The target is a response regulator receiver protein from the Terrabacteria group, possibly just one domain of it: MNRKILIVDDEEDVRAIAKLGLEMAAGWNVLTASSGQEALKVAATHKPDVILLDMMMPDMDGRATLQQLKANPATKKIPVILLTAKLQQSDRESFTDMDVAAIFAKPFRPLKLAEQINEVLVAL

The starting binder is an antibody Fv with a heavy and a light chain: VH: QVQLQQSGAELVRPGASVTLSCKASGYTFTSGLMHWVKQTPVHGLEWIGTIFPWFGDTAYNQKFKGKAILTAGKSSSTAYMELRSLTSEDSAVYYCTGKINGVDYWGQGTLVTVSA VL: DVVMTQTPLSLPVSLGDQASISCRSSQSLLGIYSQLGLHWYLQKPGQSPNLLIYKLSERASGVPDRFSGSGSGTDFTLKISRVEAEDLGVYFCSQMYNSRETFGGGTKLEIK

Predicted complex (target, then binder):
């Protein structure tokens, strides 16, 4: 399935690597945003099929970004998948109330990312 | 300017191993990927595998699993391919090719000759 | 795995002719695959392959507009509207899907 994906991460290397992995594995149309504010604009304008959102942005931008995405009628139906290095038990408790389709670990395998995303989207 | 500089020609005996290198410059090596491609007159171009230097994550053509091992030195911006248990069928030109935002760059190729 | 079959294997032309090279995939590139992984390369004598067309129809930097790529599903075509001497060499299509790349067998574009 040909998909449009938005990758939100403040680290250029992470955005580039995820884009290359998704393009190589699935040939998807990959959009990127380097901040939460850019992500809100891109999501509202381009209406991606799914958003990969980094939670490890230093100032809670990931949480605020998710909240604003889900509050905006134009973007609230777009599934959000979190990318985070914090999958320890204490971190999982902080994620339980978040309106997300899945949580993926960082570091991720670039060539497996499309398959992981597809499994999430098919289960919705 | 993007440049991929490959190591020099190799003349090796059957059963030996050889490691080829591909030094990248002109872009951020860890933000990209590196493919390796084999070329022979009989089979044309064959993809061997791909490495993402940042994680060391790899994908291989099944035909080359066990034959080729891809690694990368992040600080040296150099990709490596080890070819093991060489036979005459491994005699070929080997290319590295870097993919940066849908644009491919190719090294000059390394000739490997396996001769008894 | 997707097999890419190129035709013809050799394409003799006169300078100024239109040339058309076909690349056929063993599976449709629609649906769960993407045609955006379809590329075309030219290898001139004694050189490395160089990208001509990427993402099905996009010309690489510096590639003249006499080159065009098209197609859908299983059938893809590279056209050269007016062949020049610098266009001679071997043309390869490639497909990148499912974390794999496969190349067509090549088409040699030659005079006569």
């Amino acid at each position: 399935m040909n998909r449009k994906i938005l990758i939100v991460d403040d680290e250029e290397d992470v955005r580039a690597i995820a884009k290359l992995g998704l393009e190589m594995a699935a040939g998807w149309n990959v959009l990127t945003a380097s901040s939460g504010q850019e992500a809100l604009k891109v999501a509202a304008t381009h209406k991606p099929d799914v958003i990969l959102l980094d939670m490890m942005m230093p100032d809670m931008d990931g949480r605020a970004t998710l909240q604003q995405l889900k509050a905006n009628p134009a973007t609230k139906k777009i599934p959000v998948i979190l990318l985070t290095a914090k999958l320890q038990q204490s971190d999982r408790e902080s994620f339980t109330d978040m309106d997300v389709a899945a949580i993926f670990a960082k570091p991720f395998r670039p060539l497996k990312l499309a398959e992981q995303i597809n499994e999430v989207l098919v289960a919705l | 300017q993007v440049q991929l500089q490959q190591s020099g020609a190799e003349l090796v005996r059957p059963g030996a191993s050889v490691t080829l290198s591909c030094k990248a410059s002109g872009y951020t090596f860890t933000s990209g990927l590196m493919h390796w491609v084999k070329q022979t007159p009989v089979h044309g171009l064959e993809w061997i595998g791909t490495i993402f230097p940042w994680f060391g994550d790899t994908a291989y053509n099944q035909k080359f699993k066990g034959k080729a091992i891809l690694t990368a030195g992040k600080s040296s911006s150099t990709a490596y391919m080890e070819l093991r248990s060489l036979t005459s069928e491994d005699s070929a030109v080997y290319y590295c090719t870097g993919k940066i935002n849908g644009v491919d760059y190719w090294g000059q190729g390394t000739l490997v000759t396996v001769s008894a | 795995d997707v097999v890419m079959t190129q035709t013809p294997l050799s394409l003799p032309v006169s300078l100024g002719d239109q040339a058309s090279i076909s690349c056929r995939s063993s599976q449709s590139l629609l649906g769960i695959y993407s045609q955006l992984g379809l590329h075309w390369y030219l290898q001139k004598p004694g050189q490395s392959p160089n990208l001509l067309i990427y993402k099905l129809s996009e010309r690489a930097s510096g590639v003249p507009d006499r080159f065009s790529g098209s197609g859908s599903g299983t059938d893809f075509t590279l056209k050269i509207s007016r062949v020049e001497a610098e266009d001679l060499g071997v043309y390869f299509c490639s497909q990148m899907y499912n974390s794999r790349e496969t190349f067509g067998g090549g088409t040699k574009l030659e005079i006569k």

Numbering runs sequentially along each chain. Antibody residues are always labelled heavy or light, and unlabelled residues belong to the target. The site combines a helical face bearing D13, V14, I17, L20 and M24, the stretch from A25 to N29 that follows it, and a loop running from K106 to K112. The heavy chain, mainly through CDR-H2, covers the nonpolar side chains of the helix and that loop, where heavy D57 forms a salt bridge with R109. The light chain's CDR-L1 and CDR-L3 hydrogen-bond to the backbone around M24, A25 and G27.

Every structure and every verdict on binding here comes from computation, and none from measurement. Each variant is made from the best design so far, the incumbent, and compared with it.

The first variant combines light Y97P and light S99L in CDR-L3, and predicted affinity decreases sharply. In the incumbent, light Y97 rests against A26, and the backbone of light S99 hydrogen-bonds to that of M24. The variant cannot be placed reliably, so its contacts are unknown. Proline restricts the backbone and may distort a loop that depends on main-chain pairing.

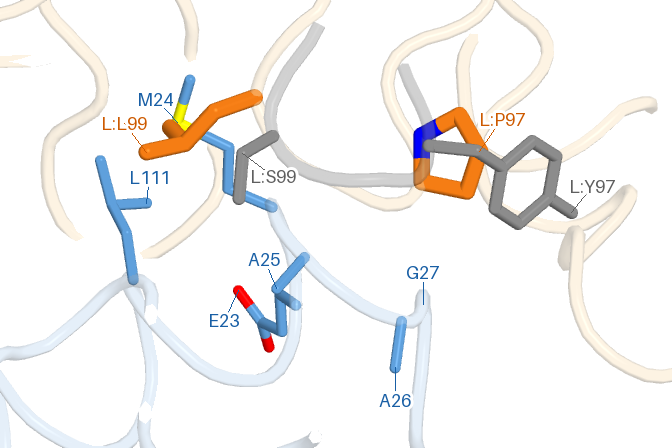
Light Y97P and light S99L are laid onto the incumbent's pose near target M24, A25 and A26, with old side chains gray, new ones orange and target residues blue. Here and below, any dashes link polar atoms that lie close in one sampled model; a bond that most other predictions lack is treated as absent in the text.

Heavy W54A, heavy F55E and light N98I together are predicted to be strongly deleterious. Both heavy-chain aromatics originally cover I17, with heavy F55 also reaching P107 and P110, while light N98 makes a backbone hydrogen bond to A25. No dependable pose emerges. Plausibly, alanine leaves too little nonpolar surface, and glutamate brings charge to a hydrophobic patch.

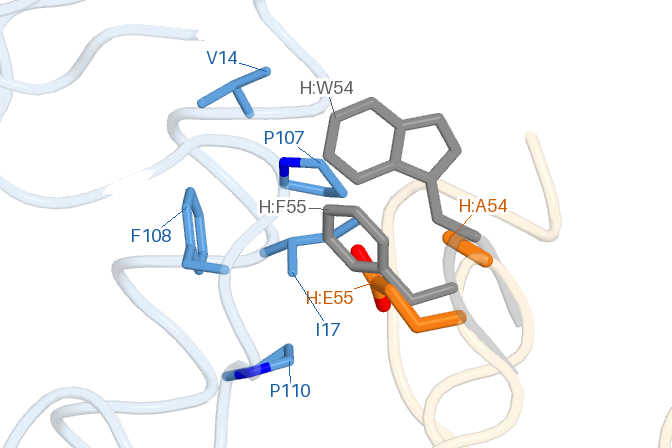
Heavy F55E and heavy W54A are shown with target V14, I17, P107 and P110.

A variant with heavy F55W, heavy D57Y and light N98M is a much poorer predicted binder, again with an uncertain placement. Tyrosine cannot reproduce the salt bridge from heavy D57 to R109, and tryptophan needs more room between I17 and P107. Either could matter, as could the light-chain edit.

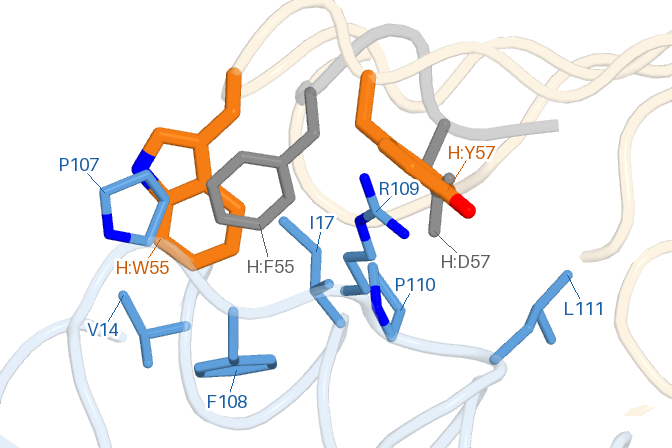
Heavy F55W and heavy D57Y appear beside target I17, P107, R109 and P110.

The combination of heavy L33N, heavy F52N and light L36H is computed to be highly unfavorable. Heavy L33 lies against L20, heavy F52 spans L20, G21, M24, P110 and L111, and light L36 only grazes G27. The variant has no trustworthy pose, but burying polar amides in this greasy center would probably cost hydrogen bonds to water without replacing them.

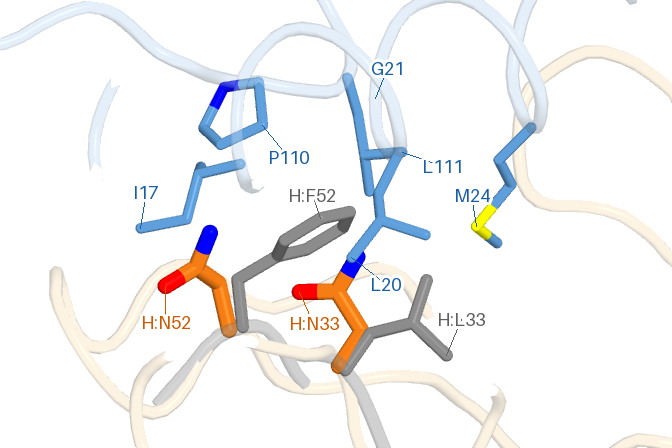
Heavy F52N and heavy L33N are overlaid on the incumbent's pose among target L20, M24, P110 and L111.

With heavy W54L and light I32T, predicted affinity increases greatly, and this variant becomes the incumbent. Where the tryptophan meets only I17, heavy L54 contacts D13, V14 and I17, and heavy T30 gains a hydrogen bond to D13. Light T32, like the isoleucine, stays at the fringe. Heavy F55 loses P110 and light S34 loses its hydrogen bond to G27. The smaller, branched leucine may let the heavy chain settle closer to the helix, although the edits are not tested separately.

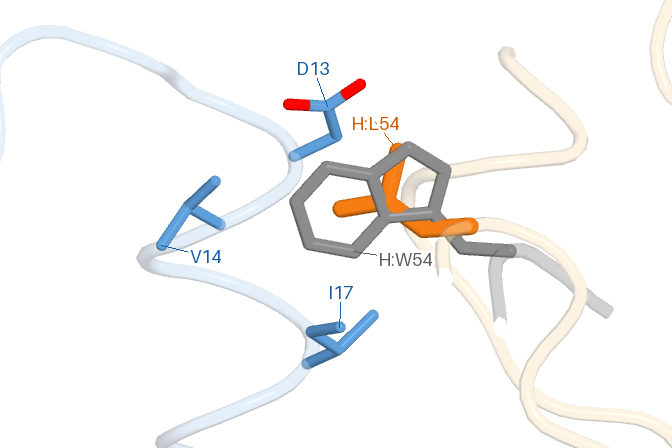
Heavy W54L is shown against target D13, V14 and I17.

Pairing heavy F55Y with light S34E is predicted to be beneficial, and both edits are carried forward. Heavy Y55 keeps the phenylalanine's contacts with I17, P107 and F108. Light E34 gives up the serine's contact with G27, while neighboring light Y33 gains N2, G27 and N29. The benefit may come from a rearranged CDR-L1, since neither new side chain adds a contact itself.

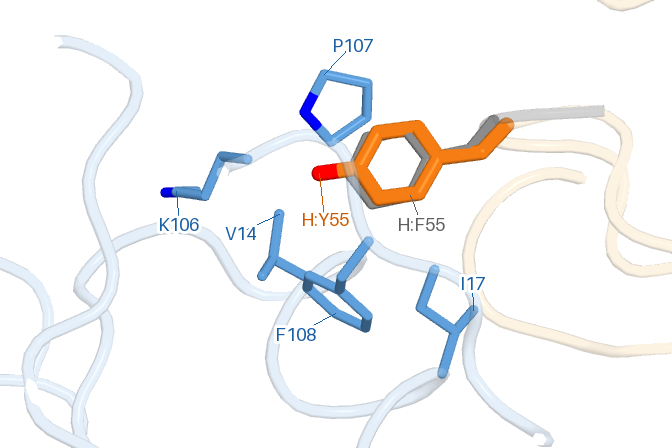
Heavy F55Y sits near target I17, P107 and F108.

Heavy G32S with heavy G56D lowers predicted affinity steeply and leaves the pose unresolved. Heavy G32 only brushes I17 and L20, and heavy G56 has no stable target contact, so lost contacts explain little. Glycine fits tight spaces and unusual backbone angles, and one or both loops may need that freedom.

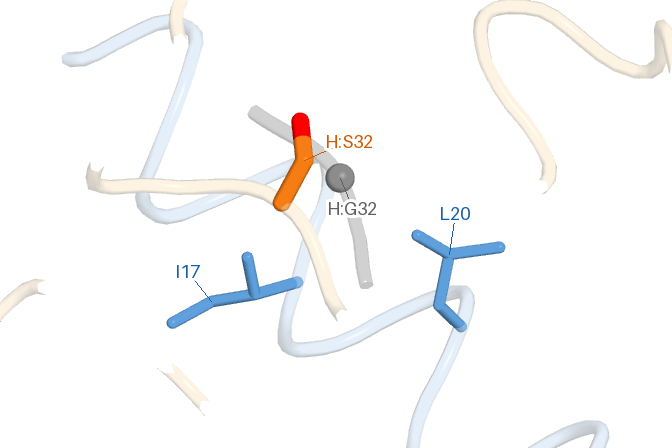
Heavy G32S is laid onto the incumbent's pose next to target I17 and L20.

The variant carrying heavy F52L and heavy Y55L is a far poorer predicted binder. Heavy F52 reaches I17, L20, G21, P110 and L111, whereas its replacement keeps only P110. Heavy L55 retains I17 but trades P107 and F108 for P110. The antibody shifts, and heavy T30 and heavy S31 lose D13. Hydrophobicity alone seems insufficient to hold the original arrangement.

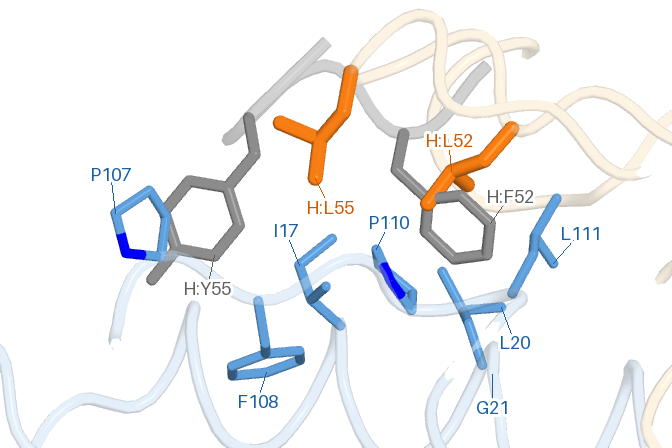
Heavy F52L and heavy Y55L are drawn with target I17, L20, G21, P107, F108, P110 and L111.

Heavy T30S, heavy A59L and light Y33L are together computed to be unfavorable. Heavy S30 preserves the hydrogen bond to D13, and heavy L59 makes fuller contact with L111 than alanine does. However, light L33 keeps only G27 and W28 of the tyrosine's partners, losing N2 and N29. Heavy H35 and heavy T50 also lose M24, although heavy L33 gains it. These losses may outweigh the added contacts.

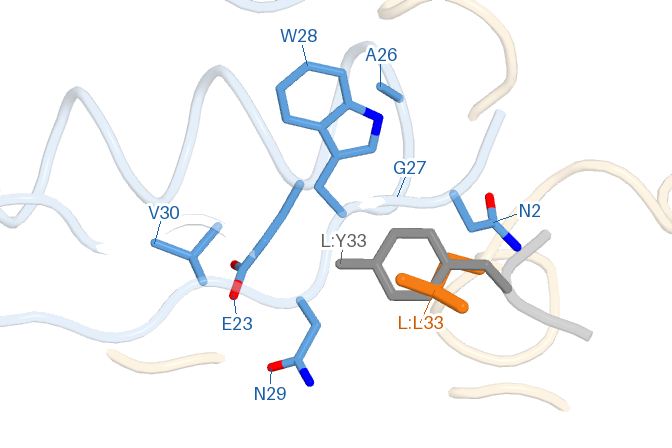
Light Y33L is shown alongside target N2, G27, W28 and N29.

Combining heavy F52L with heavy L54F is predicted to be very harmful. The original pair covers the helix from D13 to G21, and the variant finds no convincing placement. Leucine at heavy 52 has now appeared in two large predicted losses, each time with another edit. A rigid ring at heavy 54 may also fit less well beside D13 and V14.

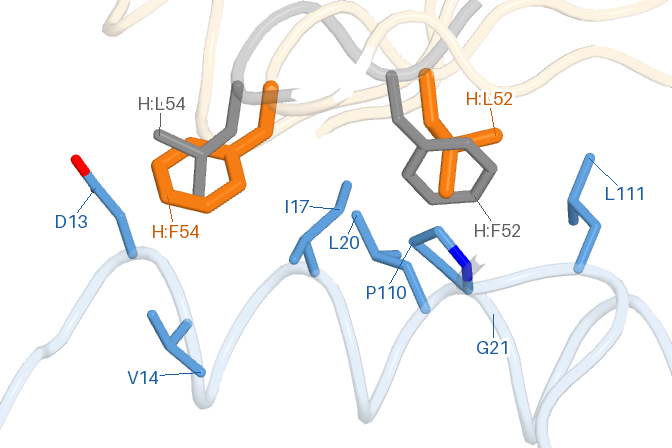
Heavy F52L and heavy L54F appear with target D13, V14, I17, L20 and P110.

For heavy L54R, heavy Y55R and light N98V, predicted affinity falls a long way. The two heavy positions normally cover V14, I17, P107 and F108, and light N98 pairs with the backbone of M24 and A25. No reliable structure shows what replaces this. Despite the nearby acidic D13, two arginines probably suit such a nonpolar surface badly.

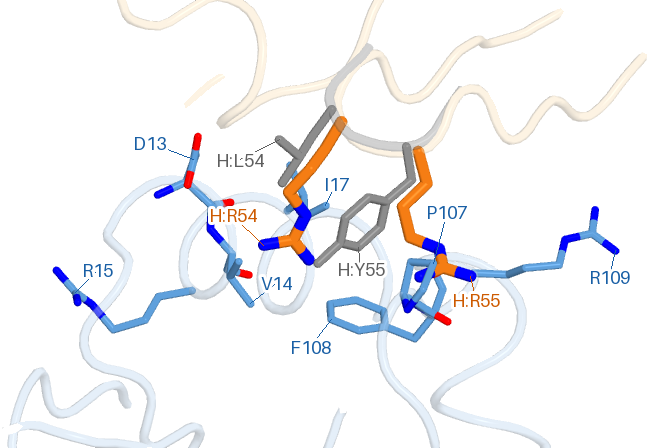
Heavy Y55R and heavy L54R are overlaid on the incumbent's pose near target D13, V14, I17, P107 and F108.

Heavy L54W, which restores the starting residue, and light Y33F are jointly predicted to be strongly deleterious. The tryptophan again reaches only I17, and heavy F52 loses its own contact with I17. Light F33 retains N29 but lets go of N2, G27 and W28. This supports a preference for leucine at heavy 54, though the missing tyrosine hydroxyl may contribute too.

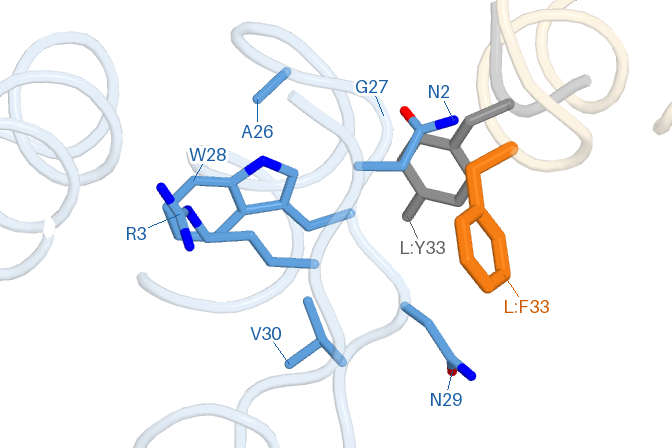
Light Y33F is drawn beside target N2, G27, W28 and N29.

Heavy F52V, heavy T58L and light Y97A yield a better predicted binder, which becomes the incumbent. Heavy V52 gives up L20 and G21 but holds I17, P110 and L111. Heavy L58 makes a backbone hydrogen bond to R109, which the threonine hardly reaches, while light A97 loses the contact with A26. Heavy T50 and heavy D57 gain L111, and heavy Y55 gains P110. Compact valine may let CDR-H2 approach the target loop more closely, but the credit belongs to the three edits together.

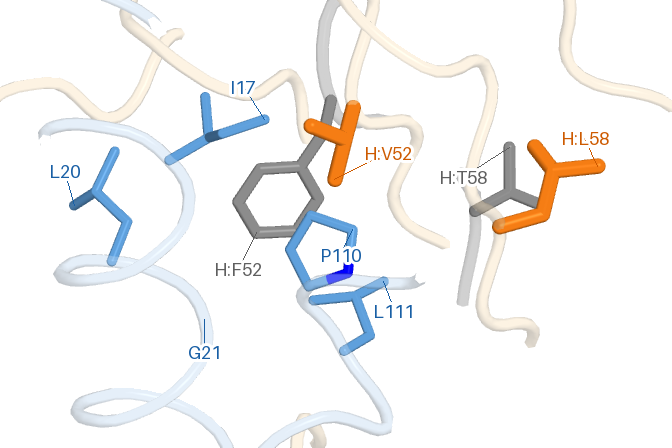
Heavy F52V and heavy T58L are shown with target I17, L20, G21, P110 and L111.

Heavy Y55W plus heavy D57Q is computed to be highly unfavorable. The tryptophan keeps P107 and F108 and picks up V14, but loses I17 and P110. The aspartate's salt bridge to R109 and hydrogen bond to the L111 backbone give way to a glutamine hydrogen bond with the F108 backbone. The pose shifts, suggesting that the original pair helps anchor CDR-H2.

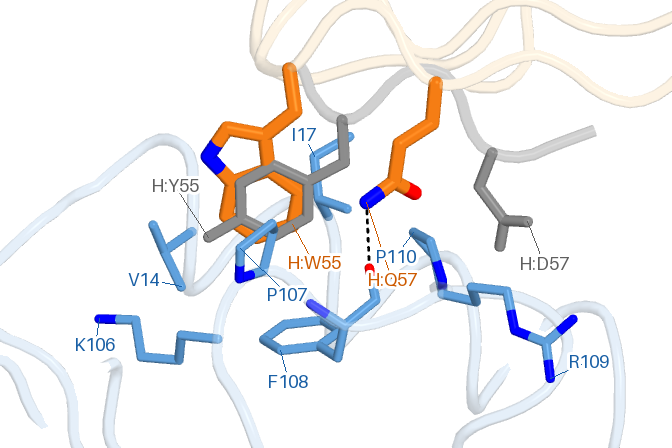
Heavy Y55W and heavy D57Q appear near target V14, I17, F108, R109 and P110.

When heavy Y55W is paired with light S99F, predicted affinity decreases greatly. The tryptophan again exchanges I17 for V14, this time with heavy D57 in place. Light F99 contacts G21, M24, A25 and L111, but the serine's backbone hydrogen bond to M24 disappears, as do the contacts of heavy H35 with M24 and heavy T50 with L111. The larger rings appear to displace useful interactions.

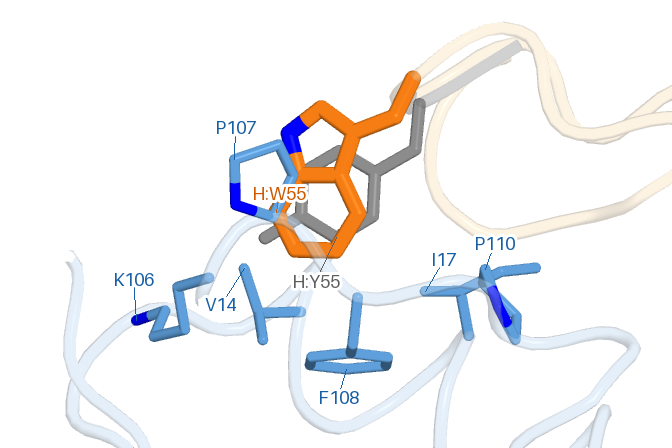
Heavy Y55W is shown among target V14, I17, P107, F108 and P110.

The best design overall carries heavy F52V, W54L, F55Y and T58L with light I32T, S34E and Y97A. It is a much better predicted binder than the start and has a confidently modelled interface: VH: QVQLQQSGAELVRPGASVTLSCKASGYTFTSGLMHWVKQTPVHGLEWIGTIVPLYGDLAYNQKFKGKAILTAGKSSSTAYMELRSLTSEDSAVYYCTGKINGVDYWGQGTLVTVSA VL: DVVMTQTPLSLPVSLGDQASISCRSSQSLLGTYEQLGLHWYLQKPGQSPNLLIYKLSERASGVPDRFSGSGSGTDFTLKISRVEAEDLGVYFCSQMANSRETFGGGTKLEIK

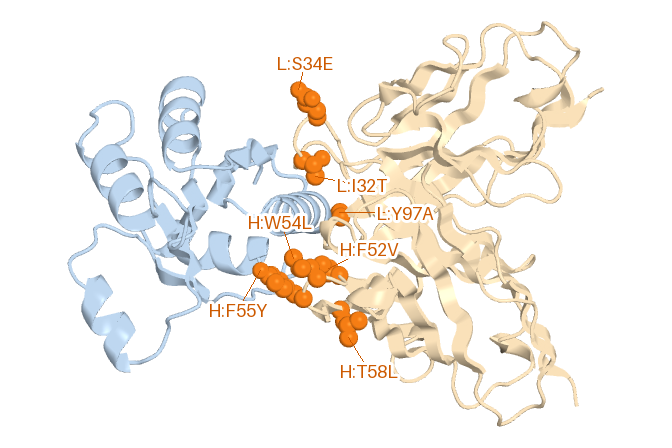
The final complex has the target in pale blue, the binder in pale orange and the side chains that differ from the start as orange spheres.

The predictions favor a closely fitted, mostly nonpolar CDR-H2 bridging the target's helix and its P107 to L111 loop. That means leucine at heavy 54 against D13, V14 and I17, and tyrosine or phenylalanine at heavy 55 over I17, P107 and F108. Heavy 52 takes valine or phenylalanine beside P110 and L111, while heavy L33, heavy H35 and light M96 cover L20 and M24. Around this core, the favored designs keep a small hydroxyl side chain at heavy 30 for D13, aspartate at heavy 57 for R109, light Y33 near N29, and the backbone hydrogen bonds from light N98 and light S99 to M24 and A25.

Because edits always come in groups, the warnings apply most firmly to the combinations tried. The predictions argue against charged or small polar residues in the hydrophobic core, leucine at heavy 52, aromatics at heavy 54 and tryptophan at heavy 55. They also discourage removing the charge at heavy 57, replacing heavy G32 and heavy G56 together, and introducing proline or bulky hydrophobes where CDR-L3 pairs with the target's backbone.